A phenylalanine in the target's N-terminal strand sits at the center of this site, with leucines to either side and a methionine-bearing helix nearby. The target is an NB-ARC domain-containing protein from the BOP clade, and the design is a 63-residue minibinder.

Target sequence: MTQLVTFVLDFSRTDIPVEMIKMLANMPDAVEILLRRFDVLDKLPGSTLFPQCLRQLDLFANVIKEDPMPIVEKLPCLVVLSLSGYQGRTMSCSAQGFPRLQRLDLSMFYTEEWIIETGALPRLSHLGLHWFRNMRKLPDGLVQLPSLKELVLKDPLISEDDITCKDLRGKGCKVTYTKYMLSGGFF

Starting binder: MSEAEKEAEKIAKEVAKIFGLDKPDVKKEVEKTKIGNKTEIKYTYKYKDGDIPNILILIFIIQ

Here is the predicted structure of the unmutated complex.
Amino acid sequence: MTQLVTFVLDFSRTDIPVEMIKMLANMPDAVEILLRRFDVLDKLPGSTLFPQCLRQLDLFANVIKEDPMPIVEKLPCLVVLSLSGYQGRTMSCSAQGFPRLQRLDLSMFYTEEWIIETGALPRLSHLGLHWFRNMRKLPDGLVQLPSLKELVLKDPLISEDDITCKDLRGKGCKVTYTKYMLSGGFF
Amino acid sequence: MSEAEKEAEKIAKEVAKIFGLDKPDVKKEVEKTKIGNKTEIKYTYKYKDGDIPNILILIFIIQ
């Protein structure tokens, strides 16, 4: 029996209407979903609306008002996550969150404080933080992540000599630090 | 046409409606490619947003 496994919405000059999120319920067997250029989302839908076998989610928005992490961290099979546009100053990952996530890329976030509970992100090997506009200190929990092998910082407010970066390098984590000062480099 | 292909077509029609692309001045193209156990269906909608040409692409992988 054939199944719809991947959905891509790409190369649109038009922002994706918020109603597009509701179409997730029509793709229950999907393992990869890529949605780009949402304008404004108040919040993500509840985790049960997403396909439960989803392995990859790319969702790029200009604005997300409520913390998306409590929702997406519950996706049981998620391996790769890319999100943009969260406007809130605090976000959190709970102790059982993201059980299989290996790659996380976050862009255009206004987060000042990221709370990572012990036990969260047990398999995360790659973390990318791109254009974090308000984060002046990396969360202490990054050094405690058991599988982290690579940290990429693009256009950060954080100094290249940051103590968390030094601690991560001391544990063998590759830390890449880049300042491009270019607004379009990530689209 | 398989059930998954019918689902993809239904989803594509609903997406086109959400984007306001169920109009006569919108050029719709459908391309189906089979490679092994996978079927790729690409829907392309070409239209104008005011005087500016625009495009919407939907890709479904069926396996």

At the start, the binder's third strand pairs with that target strand, backbone to backbone, and lays L56, L58 and F60 across the target's L9, F7 and L4. The binder's first helix, through I11, V15, I18 and F19, covers the target's surface around P17, M20 and M23. Every structure here is modeled, and every binding verdict is a prediction from that model, with nothing measured. Each mutant is built on and compared with the best design so far, which I'll call the template.

The first mutant swaps I to N at position 57, a strand residue whose backbone hydrogen-bonds to the target's D10. Predicted affinity is about level with the template, which stays as it is. N57 loses that bond and only grazes target V8, L9 and D10, while binder I18 picks up target M20. The isoleucine seems to contribute little in this pose.

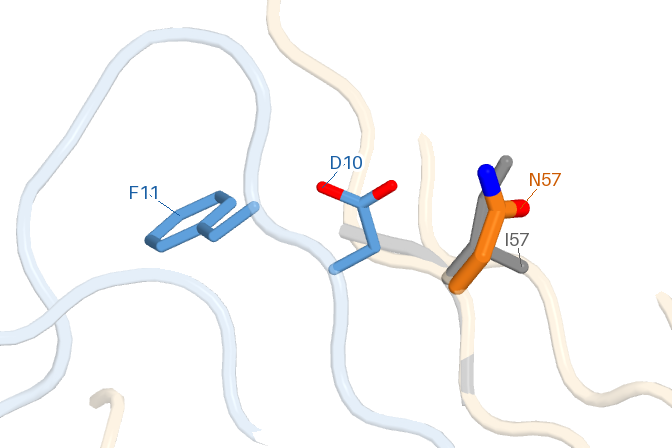
I to N at position 57 beside target D10 and F11, with the old side chain gray, the new one orange and target residues blue. Here and below, any dashes link polar atoms that lie close in one sampled model; the discussion ignores those that don't recur across predictions.

Next come E to K at position 7, P to D at 53 and I to V at 59. E7 and P53 only brush the target's N26 and R13, respectively, and I59 pairs with the backbone of target V8. The computed effect on binding is favorable, so all three enter the template. V59 keeps the pairing and now also rests against V8, K7 remains peripheral, and D53 has no steady partner. Valine may fit more snugly, but no single swap can take the credit.

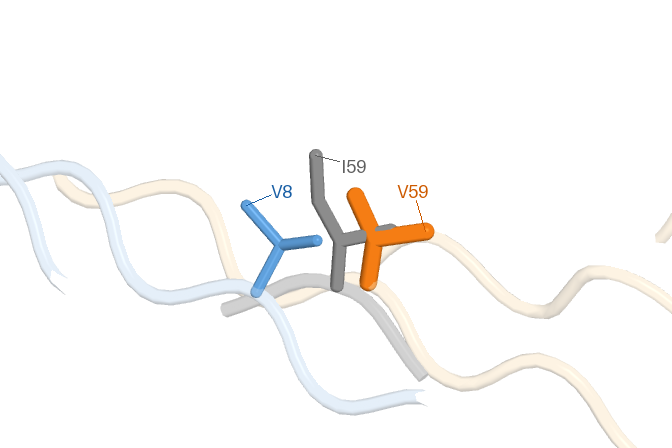
I to V at position 59, next to target V8.

In the helix, I to Q at position 18 replaces a side chain nestled among the target's P17, E19, M20 and M23. The prediction: a far worse binder, and the template stands. The mutant cannot be placed reliably on the target. My inference is that a polar amide makes a poor cover for this largely greasy proline and methionine patch.

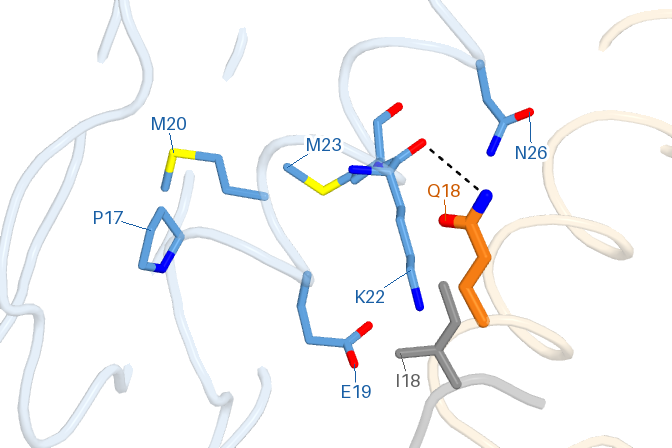
I to Q at position 18, among target residues including P17, E19, M20 and M23.

Another mutant combines N to K at position 54, I to P at 55 and Q to N at 63. In the template, N54 hydrogen-bonds to target S12, I55 skims target D10 through S12 and R37, and Q63 pairs with target Q3 while touching V5. Modeled affinity is diminished, so the swaps are dropped. No dependable pose emerges. Proline lacks a backbone NH and often disrupts strands, making it a suspect, but the other swaps could also matter.

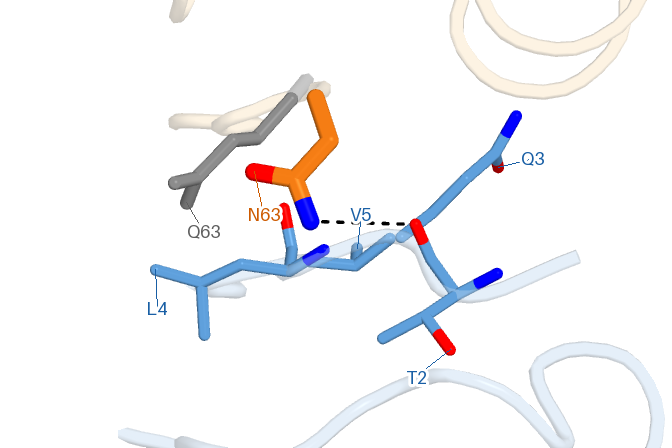
Q to N at position 63, alongside target T2, Q3, L4 and V5.

Now take F to L at position 19, L to Y at 56 and F to Y at 60. F19 touches the target's F11, T14, P17 and M20, L56 its L9 and F11, and F60 its L4 and F7. The predicted effect on binding is detrimental, and the template is unchanged. The complex is too uncertain to read contacts from. Shrinking one hydrophobic anchor while bringing hydroxyls onto a nonpolar surface could explain it, though the contributions can't be separated.

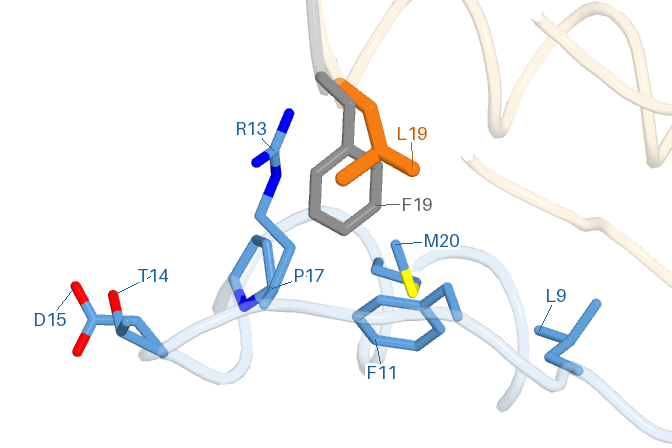
F to L at position 19, with target residues including F11, T14, P17 and M20.

I to L at position 61 moves just a methyl branch, on a residue that both pairs with and leans against target V5 and T6. The modeled result: a far better binder, and the new template. The strand slides by two residues, so L61 pairs with target Q3 while still touching V5, and binder V59 takes over target V5 and T6. In the helix, V15 gains target F7 and I11 leaves target M23. Leucine, unbranched at the beta carbon, apparently favors this new register, meaning the alignment of one strand against the other.

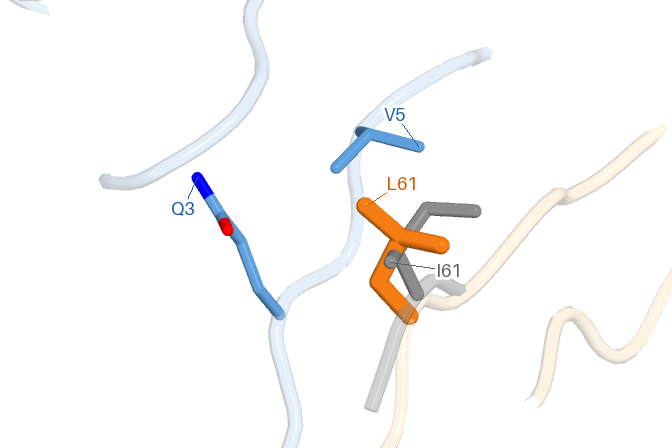
I to L at position 61, near target Q3 and V5.

V to I at position 59 restores the starting residue where valine now pairs with and touches target V5 and T6. Predicted affinity is sharply diminished, so valine stays. I59 pairs with target V8 again, the pose shifts, and binder V15 loses target F7. The extra carbon is probably awkward beside V5 and T6, tipping the strand back into its earlier register.

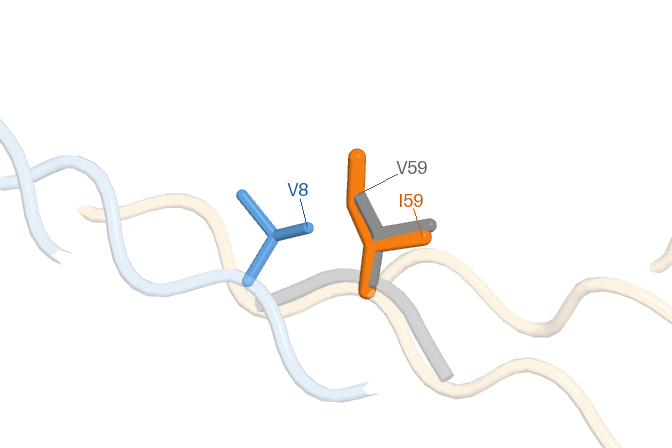
V to I at position 59, with target V8.

N to K at position 54 is then tried alone, replacing an asparagine that lies against target F11 and hydrogen-bonds to the backbone of target S12. The expected effect on binding is strongly detrimental, and the swap is discarded. Without a trustworthy pose I can only infer why: a positive charge may be unwelcome beside the F11 ring, with the target's R13 and R37 nearby.

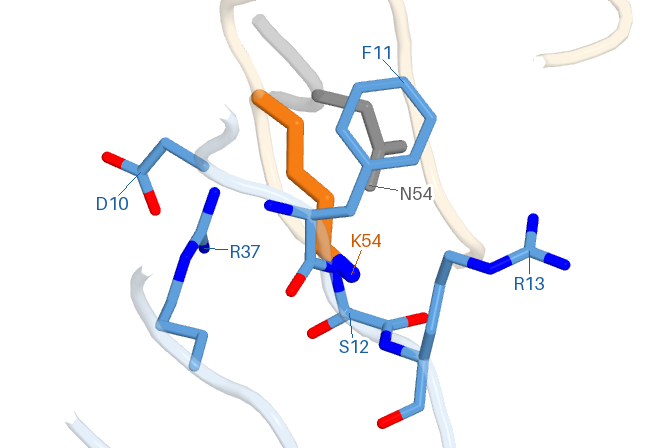
N to K at position 54, overlaid on the template's pose near target D10, F11, S12, R13 and R37.

The next mutant carries A to D at position 4, F to M at 60 and L to R at 61. A4 makes a backbone hydrogen bond to target T2, F60 covers target T2 through L4, and L61 holds target Q3 and V5. The computed verdict: a far worse binder, not carried forward. D4 bonds to T2, M60 keeps only L4, and R61 slips back to pair with target V5 and T6. Binder L21 and N54 both lose target F11. The register change is a likely cause, though this mutant alone can't assign blame.

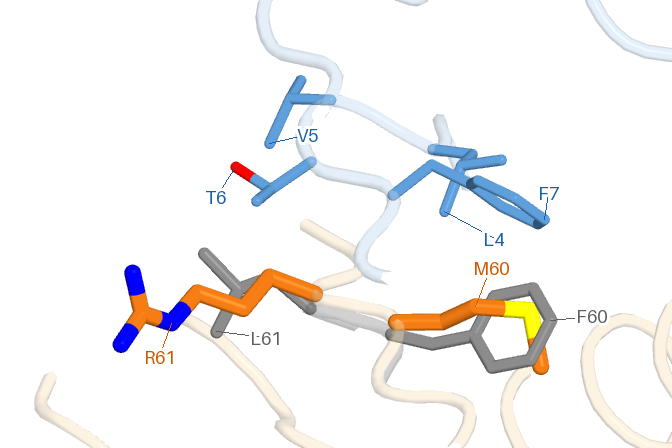
L to R at position 61 and F to M at position 60, with target L4, V5, T6 and F7.

V to L at position 59 changes the size and branching of the residue paired with target V5 and T6. Modeled affinity falls far below that of the template, which keeps valine. L59 loses the backbone bonds and makes only glancing contact with target L4, T6 and F7, and binder L21 and N54 come off target F11. With isoleucine also faring badly, this spot seems to need valine's compactness.

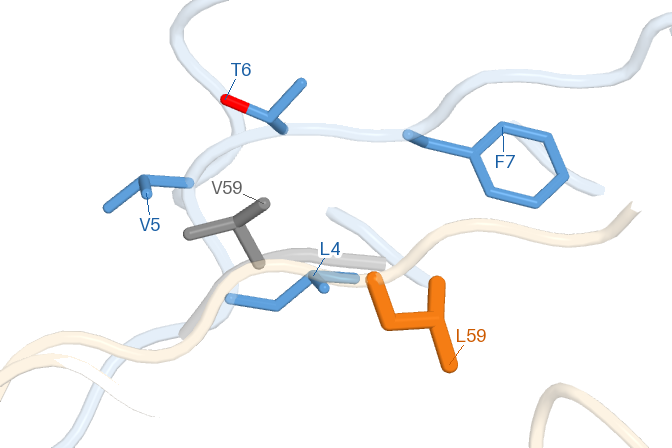
V to L at position 59, beside target L4, V5, T6 and F7.

Consider A to L at position 4, A to G at 8 and L to V at 56. A4 bonds through its backbone to target T2, A8 hardly reaches that same residue, and L56 sits against target F7. The predicted effect on binding is severely detrimental, so none is kept. The model settles on no clear arrangement. Glycine may weaken the helix and valine may fall short of F7, but neither idea is tested separately.

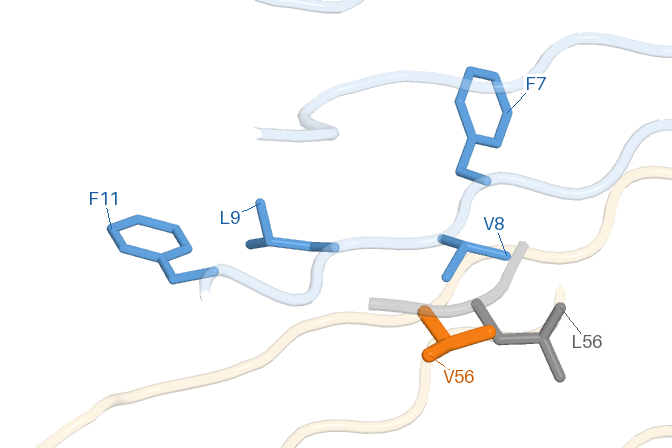
L to V at position 56, near target F7, V8, L9 and F11.

L to R at position 61 now appears by itself, replacing the leucine that pairs with target Q3 and touches V5. The prediction: a much worse binder, so leucine remains. R61 again pairs with target V5 and T6, and the helix returns to earlier contacts, with I11 on target M23. This swap is therefore enough to undo the register, perhaps because a long, charged side chain is a poor partner for V5.

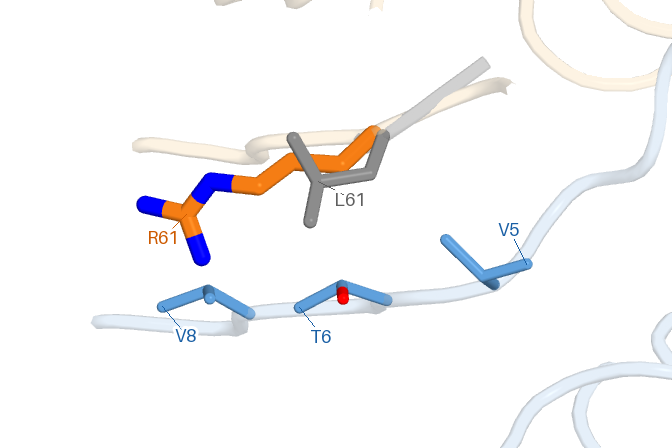
L to R at position 61, with target V5, T6 and V8.

L to F at position 61 puts an aromatic ring at the same contact with target Q3 and V5. Computed affinity is greatly diminished, and the template holds. F61 still touches V5, but the backbone bond to Q3 is gone. Hydrophobicity alone seems insufficient here, and the ring's bulk may keep the two backbones from meeting properly.

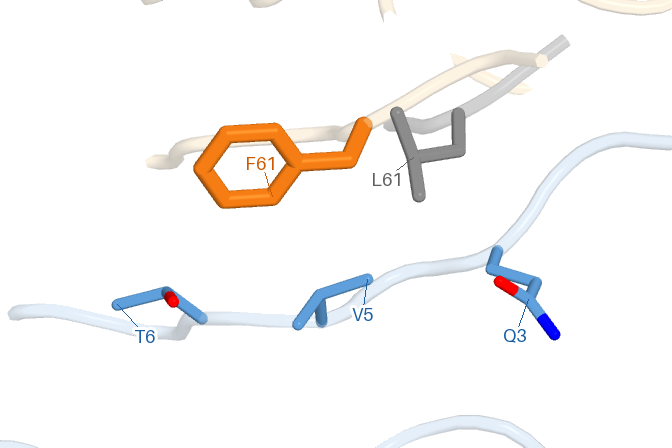
L to F at position 61, beside target Q3, V5 and T6.

N to I at position 54 removes the amide from the residue that touches target F11 and bonds to the backbone of target S12. The modeled effect on binding is favorable, and this becomes the template. I54 keeps F11 and gives up the hydrogen bond. In the helix, E3 and K7 now hydrogen-bond to target T2 in place of A4, and V15 loses target F7. A nonpolar side chain probably suits the F11 ring better than asparagine or lysine does, although the helix adjustments may contribute.

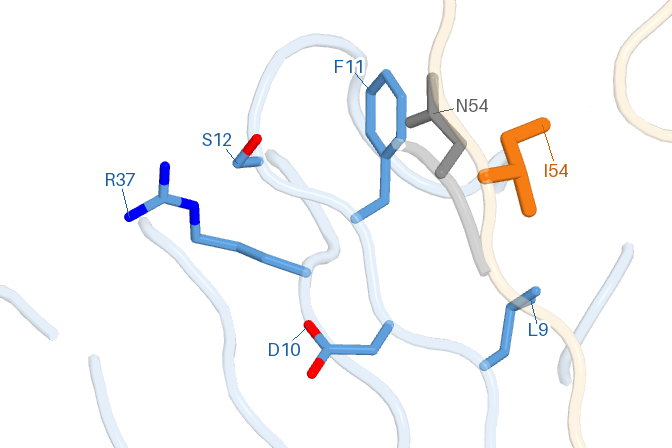
N to I at position 54, near target L9, D10, F11, S12 and R37.

I to V at position 62 trims a residue in only faint contact with target M1 and T2. Predicted affinity is essentially retained, and the template keeps isoleucine. V62 settles against T2 while binder L61 loses its contact with target V5, so a small gain and a small loss may cancel.

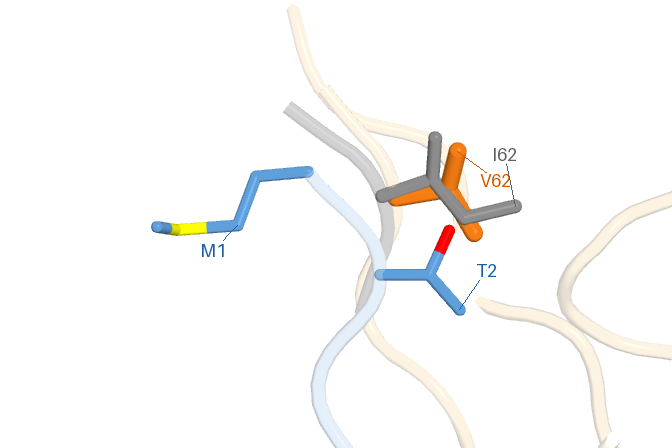
I to V at position 62, next to target M1 and T2.

F to N at position 60 puts a small amide in place of the ring lying over target T2 and L4. The expected effect on binding is detrimental, so phenylalanine stays. N60 hydrogen-bonds to T2 but leaves L4, and the pose shifts. Binder I11 and V15 reach target L4 and F7, while F19 loses target L9 and I55 loses its backbone pairing with target D10. The new contacts apparently don't repay the lost packing and pairing.

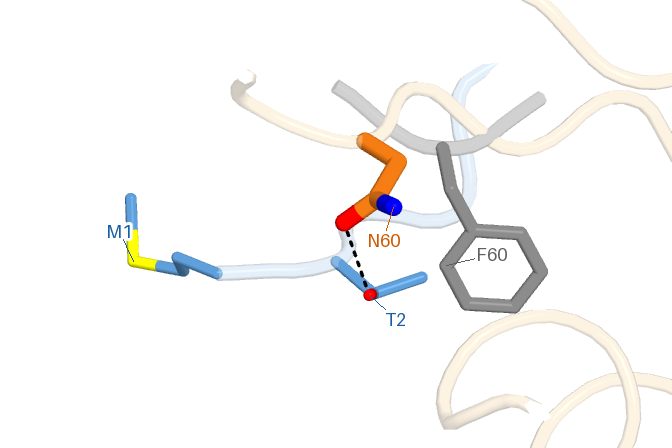
F to N at position 60, with target M1 and T2.

The best design overall is the template carrying E to K at position 7, P to D at 53, N to I at 54, I to V at 59 and I to L at 61. It is predicted to bind far better than the start, with a confidently modeled interface.

Final binder: MSEAEKKAEKIAKEVAKIFGLDKPDVKKEVEKTKIGNKTEIKYTYKYKDGDIDIILILVFLIQ

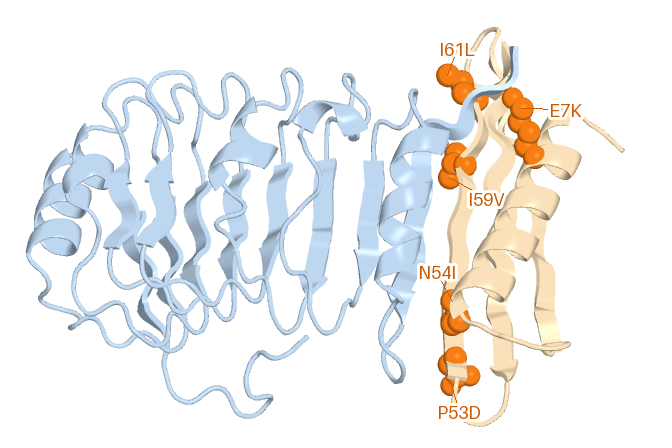
The whole final complex, with the target pale blue, the binder pale orange and side chains that differ from the start as orange spheres.

For your own designs, the predictions favor a strand that pairs along the target from M1 to D10, using the backbones of binder positions 55, 57, 59, 61 and 63. The preferred register comes with a compact valine at 59 against target V5 and T6, and a leucine at 61 opposite target Q3. The intervening binder side chains supply hydrophobic cover: I54 on target F11, L56 and L58 around target F7, and F60 on target L4. From the helix, nonpolar I18 and F19 cover the target's P17 and M20 patch.

The models disfavor larger side chains at binder position 59, isoleucine, arginine or phenylalanine at 61, lysine at 54, and polar amides at 18 or 60. Position 62 tolerates a trim, and 57 tolerates asparagine, at least in the starting pose. Check the strand pairing after even the most conservative swap, because one added or relocated methyl group can move the whole predicted interface.